The target is a bifunctional 4-hydroxy-2-oxoglutarate aldolase/2-dehydro-3-deoxy-phosphogluconate aldolase from Bacteroidota.

Target sequence: MLQQKNMDKPNKILDLIMDQGLVPLFYHDDAELCAGITTALYDGGVRILEFTNRGASALANFKKLRQLVDTKLPGMQLGIGTIKTARDAEAFIEAGADFIVCPIVHAGIAEVALKANVLWVPGCLTATEIAQAEAAGAKLVKIFPGSLVGPSYITAVKDIFPDHNINFSLL

Starting nanobody, numbered sequentially along the chain: QVQLQESGGGLVQAGGSLRLSCAASGNDDGIFVLGWYRQAPGKEREFVAAIFPIGFTFYADSVKGRFTISRDNAKNTVYLQMNSLKPEDTAVYYCASLGGQYWGQGTQVTVSS

Structure prediction before any mutation:
Amino acid sequence: MLQQKNMDKPNKILDLIMDQGLVPLFYHDDAELCAGITTALYDGGVRILEFTNRGASALANFKKLRQLVDTKLPGMQLGIGTIKTARDAEAFIEAGADFIVCPIVHAGIAEVALKANVLWVPGCLTATEIAQAEAAGAKLVKIFPGSLVGPSYITAVKDIFPDHNINFSLL
Amino acid sequence: QVQLQESGGGLVQAGGSLRLSCAASGNDDGIFVLGWYRQAPGKEREFVAAIFPIGFTFYADSVKGRFTISRDNAKNTVYLQMNSLKPEDTAVYYCASLGGQYWGQGTQVTVSS
């Protein structure tokens, strides 16, 4: 029972992402500002949040946000975006990331995330990248950059992958 | 690349109002939280306000209740309505992405007593 619950965690986070419909994201070097923004988002009903690896303070501030969420913001799922290397994936998973978002499909990151039973969300644009992400175990891809495409592109790629268990997000 | 251009600064008497605008151009997948920072003479640049693409807002304590940030996503433009201005609000105001990846050139706001 406990092991089955742990194996279900990525699917539960996927379901929460799809139910919320959007994942707010941000980065800031100032840890107090990060805490204030995260609390305001939670008070506004947000339960899935993506912090991002966009500065030298990213890991330190993520750890502080992890502690804030664990102690004061029950039900908030805290993920990390802009993950481009397996080493960074390992560091943020160790810091307690609930999910990882990447701008790229990277097999080393996929392996680290799947081994840790952490939801991995790669960024893809083309059918080849989507197929590579699925082969590497992705359950959700982010169509990135979404500004270059629209909802009709999602329909088209779904038609290419009619028998696959992969989900798509523009944002 | 995203380019940010501020407008609307100027000279105003204490108690007055100004509205700053920030036009964003270029394409990044709308993932940037946009906002305002300010830098007064001899001081460090400080956070003022931010707005998420989905409309959530966050303010520094010093401006809460007096400043309102808003966003027109169709125009990629962010606004800062500044009411009840005080001499302490005198600064160069910068439009920026939250966390500082992109910055405008700044617009001067001067509040005379």

All structures and changes in binding described here come from computation, not experiment.

The first design makes the replacement F56S in the binder's CDR2, where the phenylalanine lies against the target's L41, G44 and V46. It is predicted to weaken binding greatly relative to the starting nanobody, which remains the reference. No reliable pose emerges, probably because a small, polar serine covers this hydrophobic patch poorly.

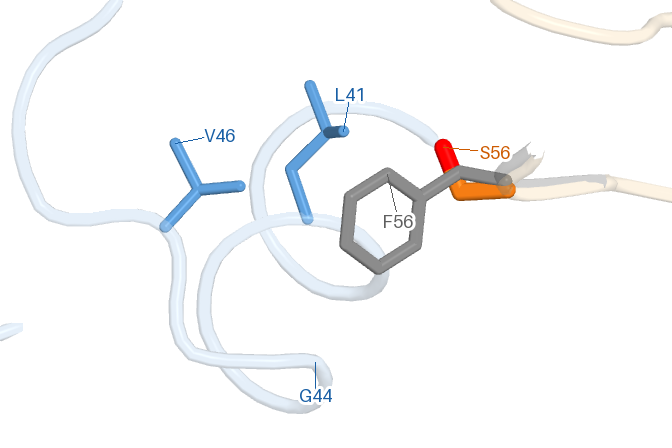
F56S is overlaid on the reference pose near the target's L41, G44 and V46, with the old side chain gray, the new one orange and target residues blue. Each close-up shows one of several predicted models, with close polar atoms joined by dashes; the text goes by what most predictions agree on, which may be fewer bonds.

In CDR3, L98G removes a leucine that nestles among the target's F26, H28 and I37. Predicted binding falls steeply, and the leucine is kept. The complex no longer has a dependable model. Glycine probably leaves a cavity, and it may also loosen the loop.

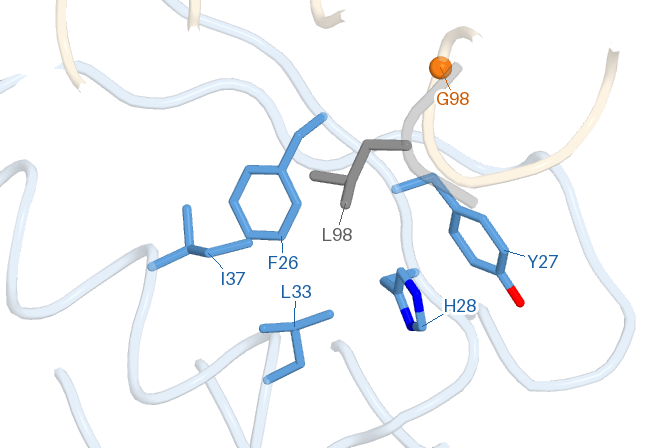
L98G is shown on the reference pose, beside the target's F26, H28 and I37.

The next design pairs L98F, at that same site, with G99P, replacing a glycine whose backbone hydrogen-bonds to the backbone of target Y27. Together they are predicted to weaken binding severely, and neither is retained. The binder has no clear placement. Phenylalanine may crowd the site, while proline restricts the loop and lacks a backbone NH, so either could be responsible.

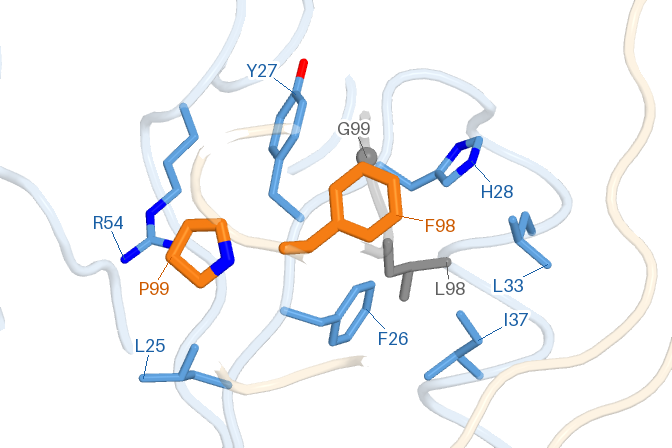
L98F and G99P are laid onto the reference pose near the target's F26, Y27, H28 and I37.

I31L alters a CDR1 residue that grazes the target's L25 and R54, while F58S removes a CDR2 ring resting on the target helix at L33, G36 and I37. The pair is set aside, with binding predicted to be much weaker. No trustworthy pose is found. Losing the broad ring contact is the likelier cause, although the two replacements are not separated here.

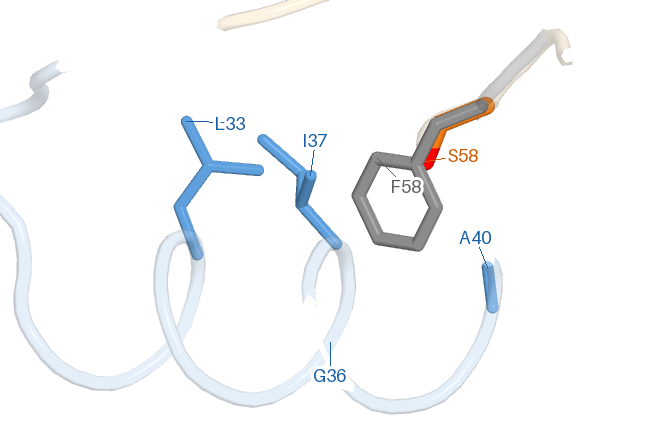
F58S appears on the reference pose, facing the target's L33, G36, I37 and A40.

D28Q replaces a CDR1 aspartate that only brushes target S147. Predicted binding is essentially unchanged, so the reference stands. The glutamine makes no lasting contact, and neighbouring binder residue D29 stops packing against S147. Position 28 appears peripheral, with little need for its charge.

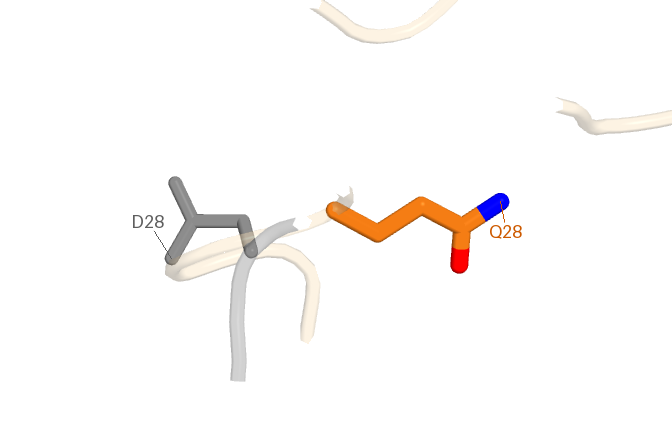
D28Q is shown with no target residue close enough to draw.

I31V shortens the isoleucine at the fringe of the target's L25 and R54. This makes no appreciable difference to predicted binding and is not carried forward. Valine has no persistent partner, suggesting that the original light touch contributes little in this reference.

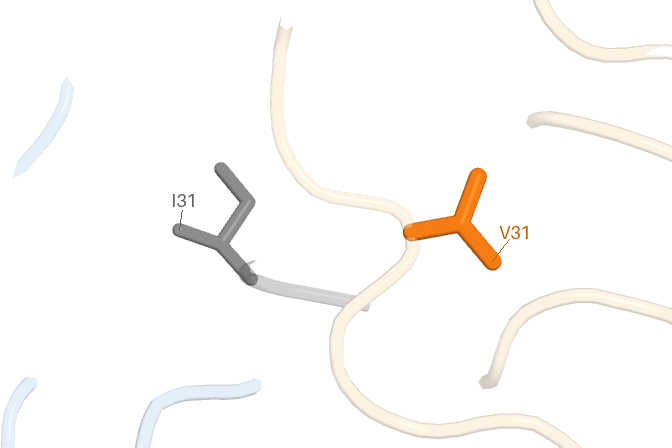
I31V is shown with the old binder laid onto the new pose and no target residue near enough to draw.

G100E adds a side chain at a CDR3 position with no stable target contact. The replacement is predicted to strengthen binding, and this design becomes the reference. The glutamate hydrogen-bonds to target H28, whose imidazole is a natural partner for a carboxylate. That bond plausibly outweighs a loss elsewhere, as binder D29 gives up its packing and one hydrogen bond with S147.

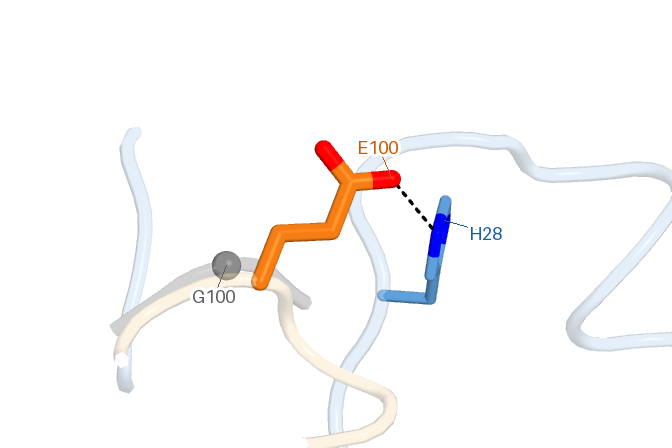
G100E is shown beside the target's H28.

E100L exchanges that glutamate, bonded to target H28, for a hydrophobic residue of similar size. Binding is predicted to weaken sharply, so glutamate stays. Leucine finds no steady contact, although binder D29 gains packing against target P145. The position seems to reward a polar partner for the histidine rather than bulk alone.

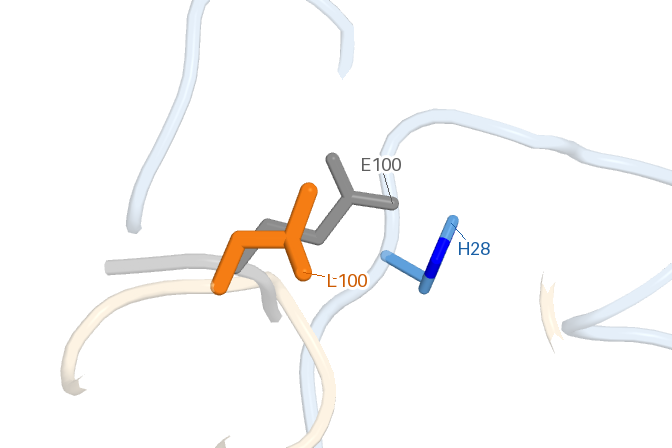
E100L is shown next to the target's H28.

F52I and F56L turn two CDR2 rings into aliphatic side chains. In the current reference, F52 sits among the target's P24, F26, I37 and L41, and F56 rests on A40 and L41. A large loss of binding is predicted, and both replacements are dropped. The model settles on no convincing pose. Isoleucine may underfill the cluster around position 52, but its effect cannot be separated from that of F56L.

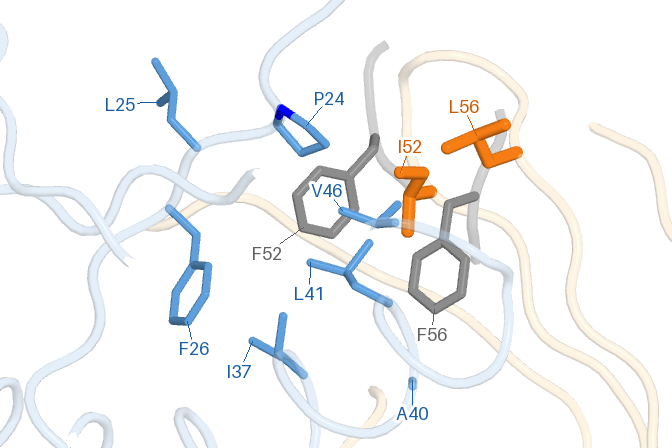
F52I and F56L are shown among the target's P24, F26, I37, A40 and L41.

F56V replaces the ring on the target's A40 and L41, and G99S replaces a glycine now only skimming the target's Y27 and H28. The combination is predicted to strengthen binding substantially and becomes the new reference. Both positions keep the same partners, while binder D29 regains its hydrogen bond to S147 and packs against P145. Valine may supply the nonpolar surface that serine lacked at 56 in a more compact shape, and serine at 99 may steady CDR3. Neither can be credited alone.

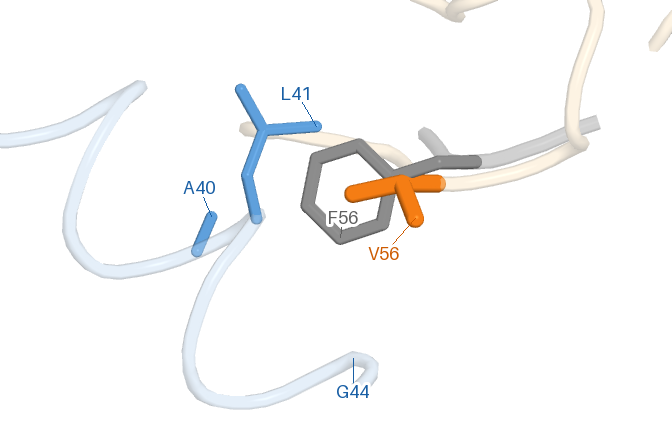
F56V is shown against the target's A40, L41 and G44.

F58L replaces the ring that now spans the target's L33, G36, I37 and A40. Predicted binding drops markedly, leaving the reference as it is. No pose can be assigned with confidence. Hydrophobicity alone seems insufficient here: the small G36 and A40 leave a shallow face on the helix that probably suits a flat ring.

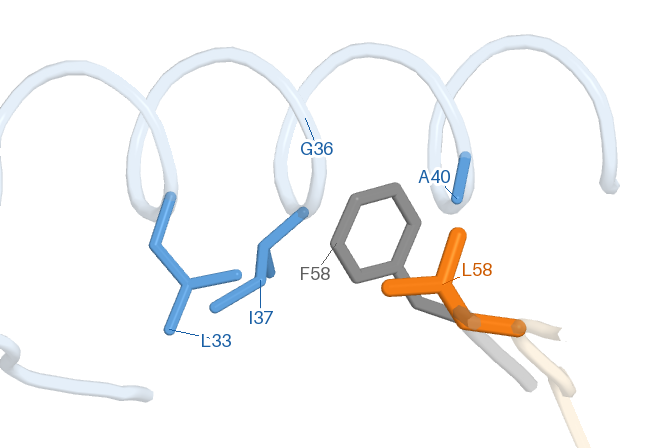
F58L is shown along the target's L33, G36, I37 and A40.

G30D and Q101E add two negative charges, one at a CDR1 glycine that just reaches target L171, the other at a CDR3 glutamine with no regular partner. Binding is predicted to stay about level, and the pair is not adopted. D30 packs against target R54 and E101 forms a salt bridge with it, while binder D29 loses its packing on P145. The gains and the loss might offset each other.

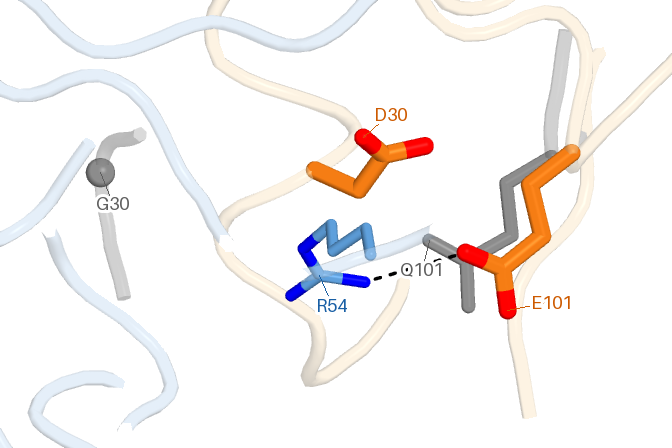
G30D and Q101E are shown near the target's R54, with the old binder laid onto the new pose.

Q101E is then made alone, again replacing the unengaged glutamine. The prediction shows no real change in binding, so the reference holds. The salt bridge to target R54 forms again, this time with no contact lost. It evidently adds little, perhaps because pairing the charges barely repays the cost of taking them out of water.

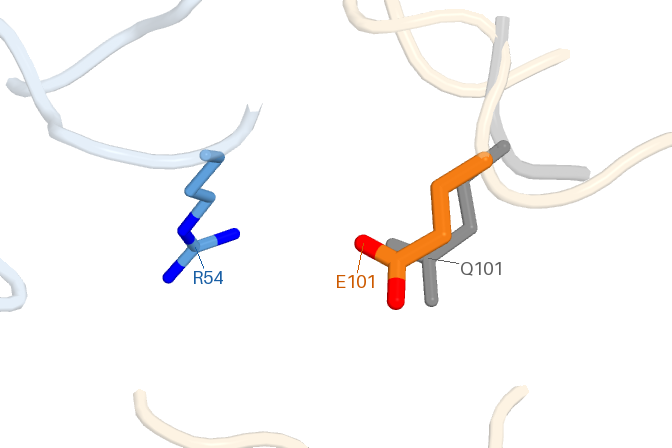
Q101E is shown beside the target's R54.

I31L changes an isoleucine that now packs against target L25, and E100P removes the glutamate that both bonds to and leans on target H28. This design is predicted to weaken binding considerably and is discarded. L31 moves to target L171 and P100 to target R54. Binder L98 loses F26 and I37, while S99 gains F26 and Y27 and D29 gains packing on S147. CDR3 thus appears to shift, trading established contacts for poorer ones. Proline is a plausible cause, but I31L may contribute.

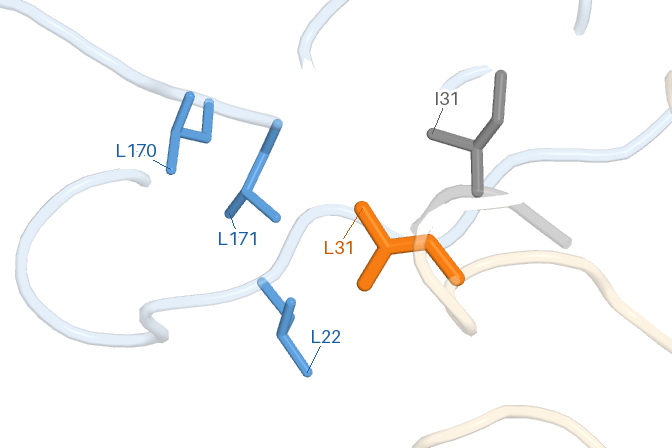
I31L is shown near the target's L22, L170 and L171, with the old binder laid onto the new pose.

F58I puts a branched side chain in place of the ring covering the target's L33, G36, I37 and A40. Weaker binding is predicted, and phenylalanine is retained. Isoleucine reaches only I37, and new packing between binder D29 and target G146 apparently does not compensate. This again points to a need for broad coverage, though the contacts do not explain why isoleucine costs less than leucine.

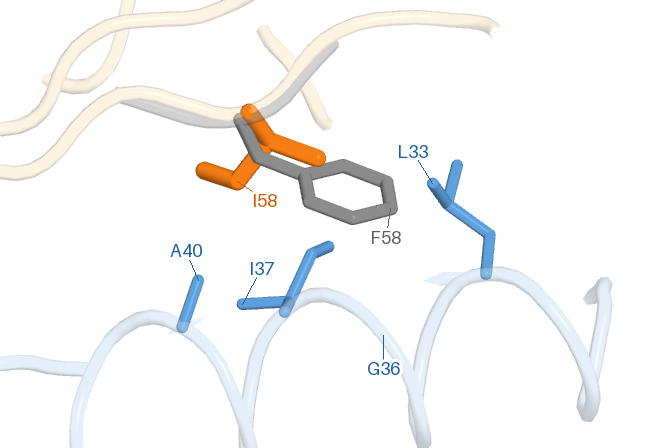
F58I is shown facing the target's L33, G36, I37 and A40.

D29S shortens an aspartate that packs on target P145 and hydrogen-bonds to S147, including its backbone. It comes with S99F, which enlarges a serine lightly touching the target's Y27 and H28. The two are predicted to weaken binding drastically, and neither is kept. There is no credible pose to inspect. Serine may fail to reproduce the carboxylate's bonds, the ring may crowd CDR3, or both.

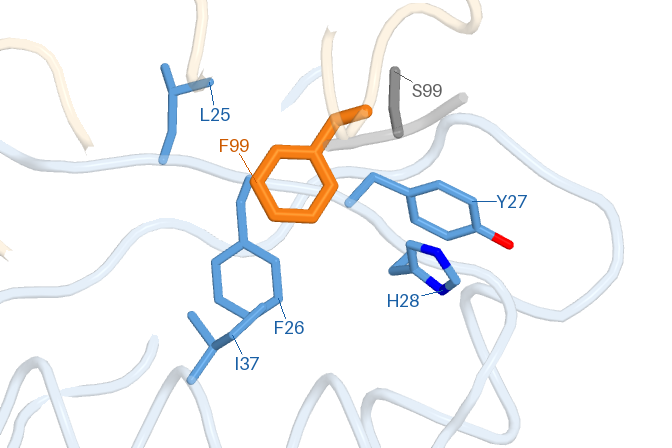
S99F is laid onto the reference pose near the target's F26, Y27 and H28.

G30S and I31K change adjacent CDR1 residues, the glycine at the edge of target L171 and the isoleucine against target L25. Binding is predicted to weaken, so the reference is unchanged. S30 has no steady partner, while K31 packs on L171 and hydrogen-bonds to its backbone. The L25 contact is gone, as is binder D29's packing on P145, and the new bond probably fails to make up for them.

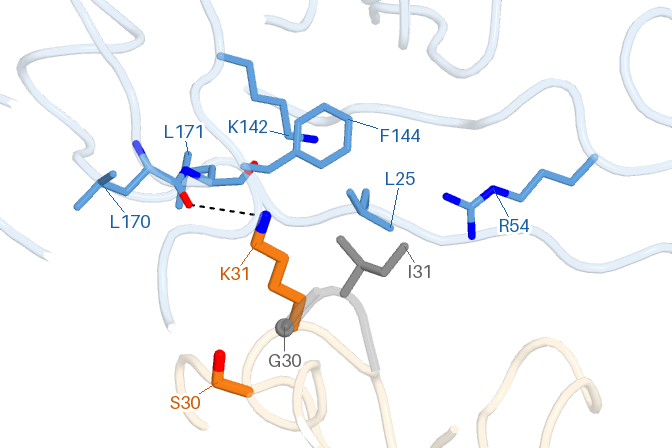
I31K and G30S are shown near the target's L25, R54, F144 and L171.

The best design overall carries F56V, G99S and G100E. It has a confidently modelled interface and is predicted to bind much more strongly than the starting nanobody.

Its sequence is: QVQLQESGGGLVQAGGSLRLSCAASGNDDGIFVLGWYRQAPGKEREFVAAIFPIGVTFYADSVKGRFTISRDNAKNTVYLQMNSLKPEDTAVYYCASLSEQYWGQGTQVTVSS

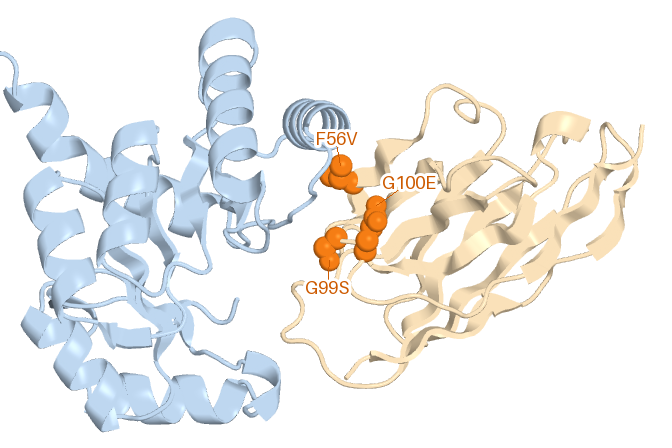
The whole final complex shows the target in pale blue and the binder in pale orange, with side chains that differ from the start as orange spheres.

For this target, the predictions favor a well-fitted hydrophobic core over the L33 to L41 helix and the nearby P24 and F26. On the binder, that means phenylalanine at 58 to span the helix, leucine at 98 against F26, H28 and I37, and a nonpolar residue at 56, with valine faring best when accompanied by S99. F52 is worth keeping, although it was never replaced alone. Binder F47 and I54, both untested, and I31 extend the packing to the target's L33, L22 and L25, respectively.

Around this core, the predictions favor specific polar partners. Glutamate at binder position 100 engages target H28, as does the untested framework residue Y37. Binder D29 bonds to target S147, though its individual contribution is not isolated. The predictions argue against serine at 56, aliphatic substitutes at 58, and removing either the leucine at 98 or the carboxylate at 100. Proline or a bulky ring at 98 to 100 also looks risky, on the evidence of paired replacements, and adding acidic partners for target R54 brings no predicted gain.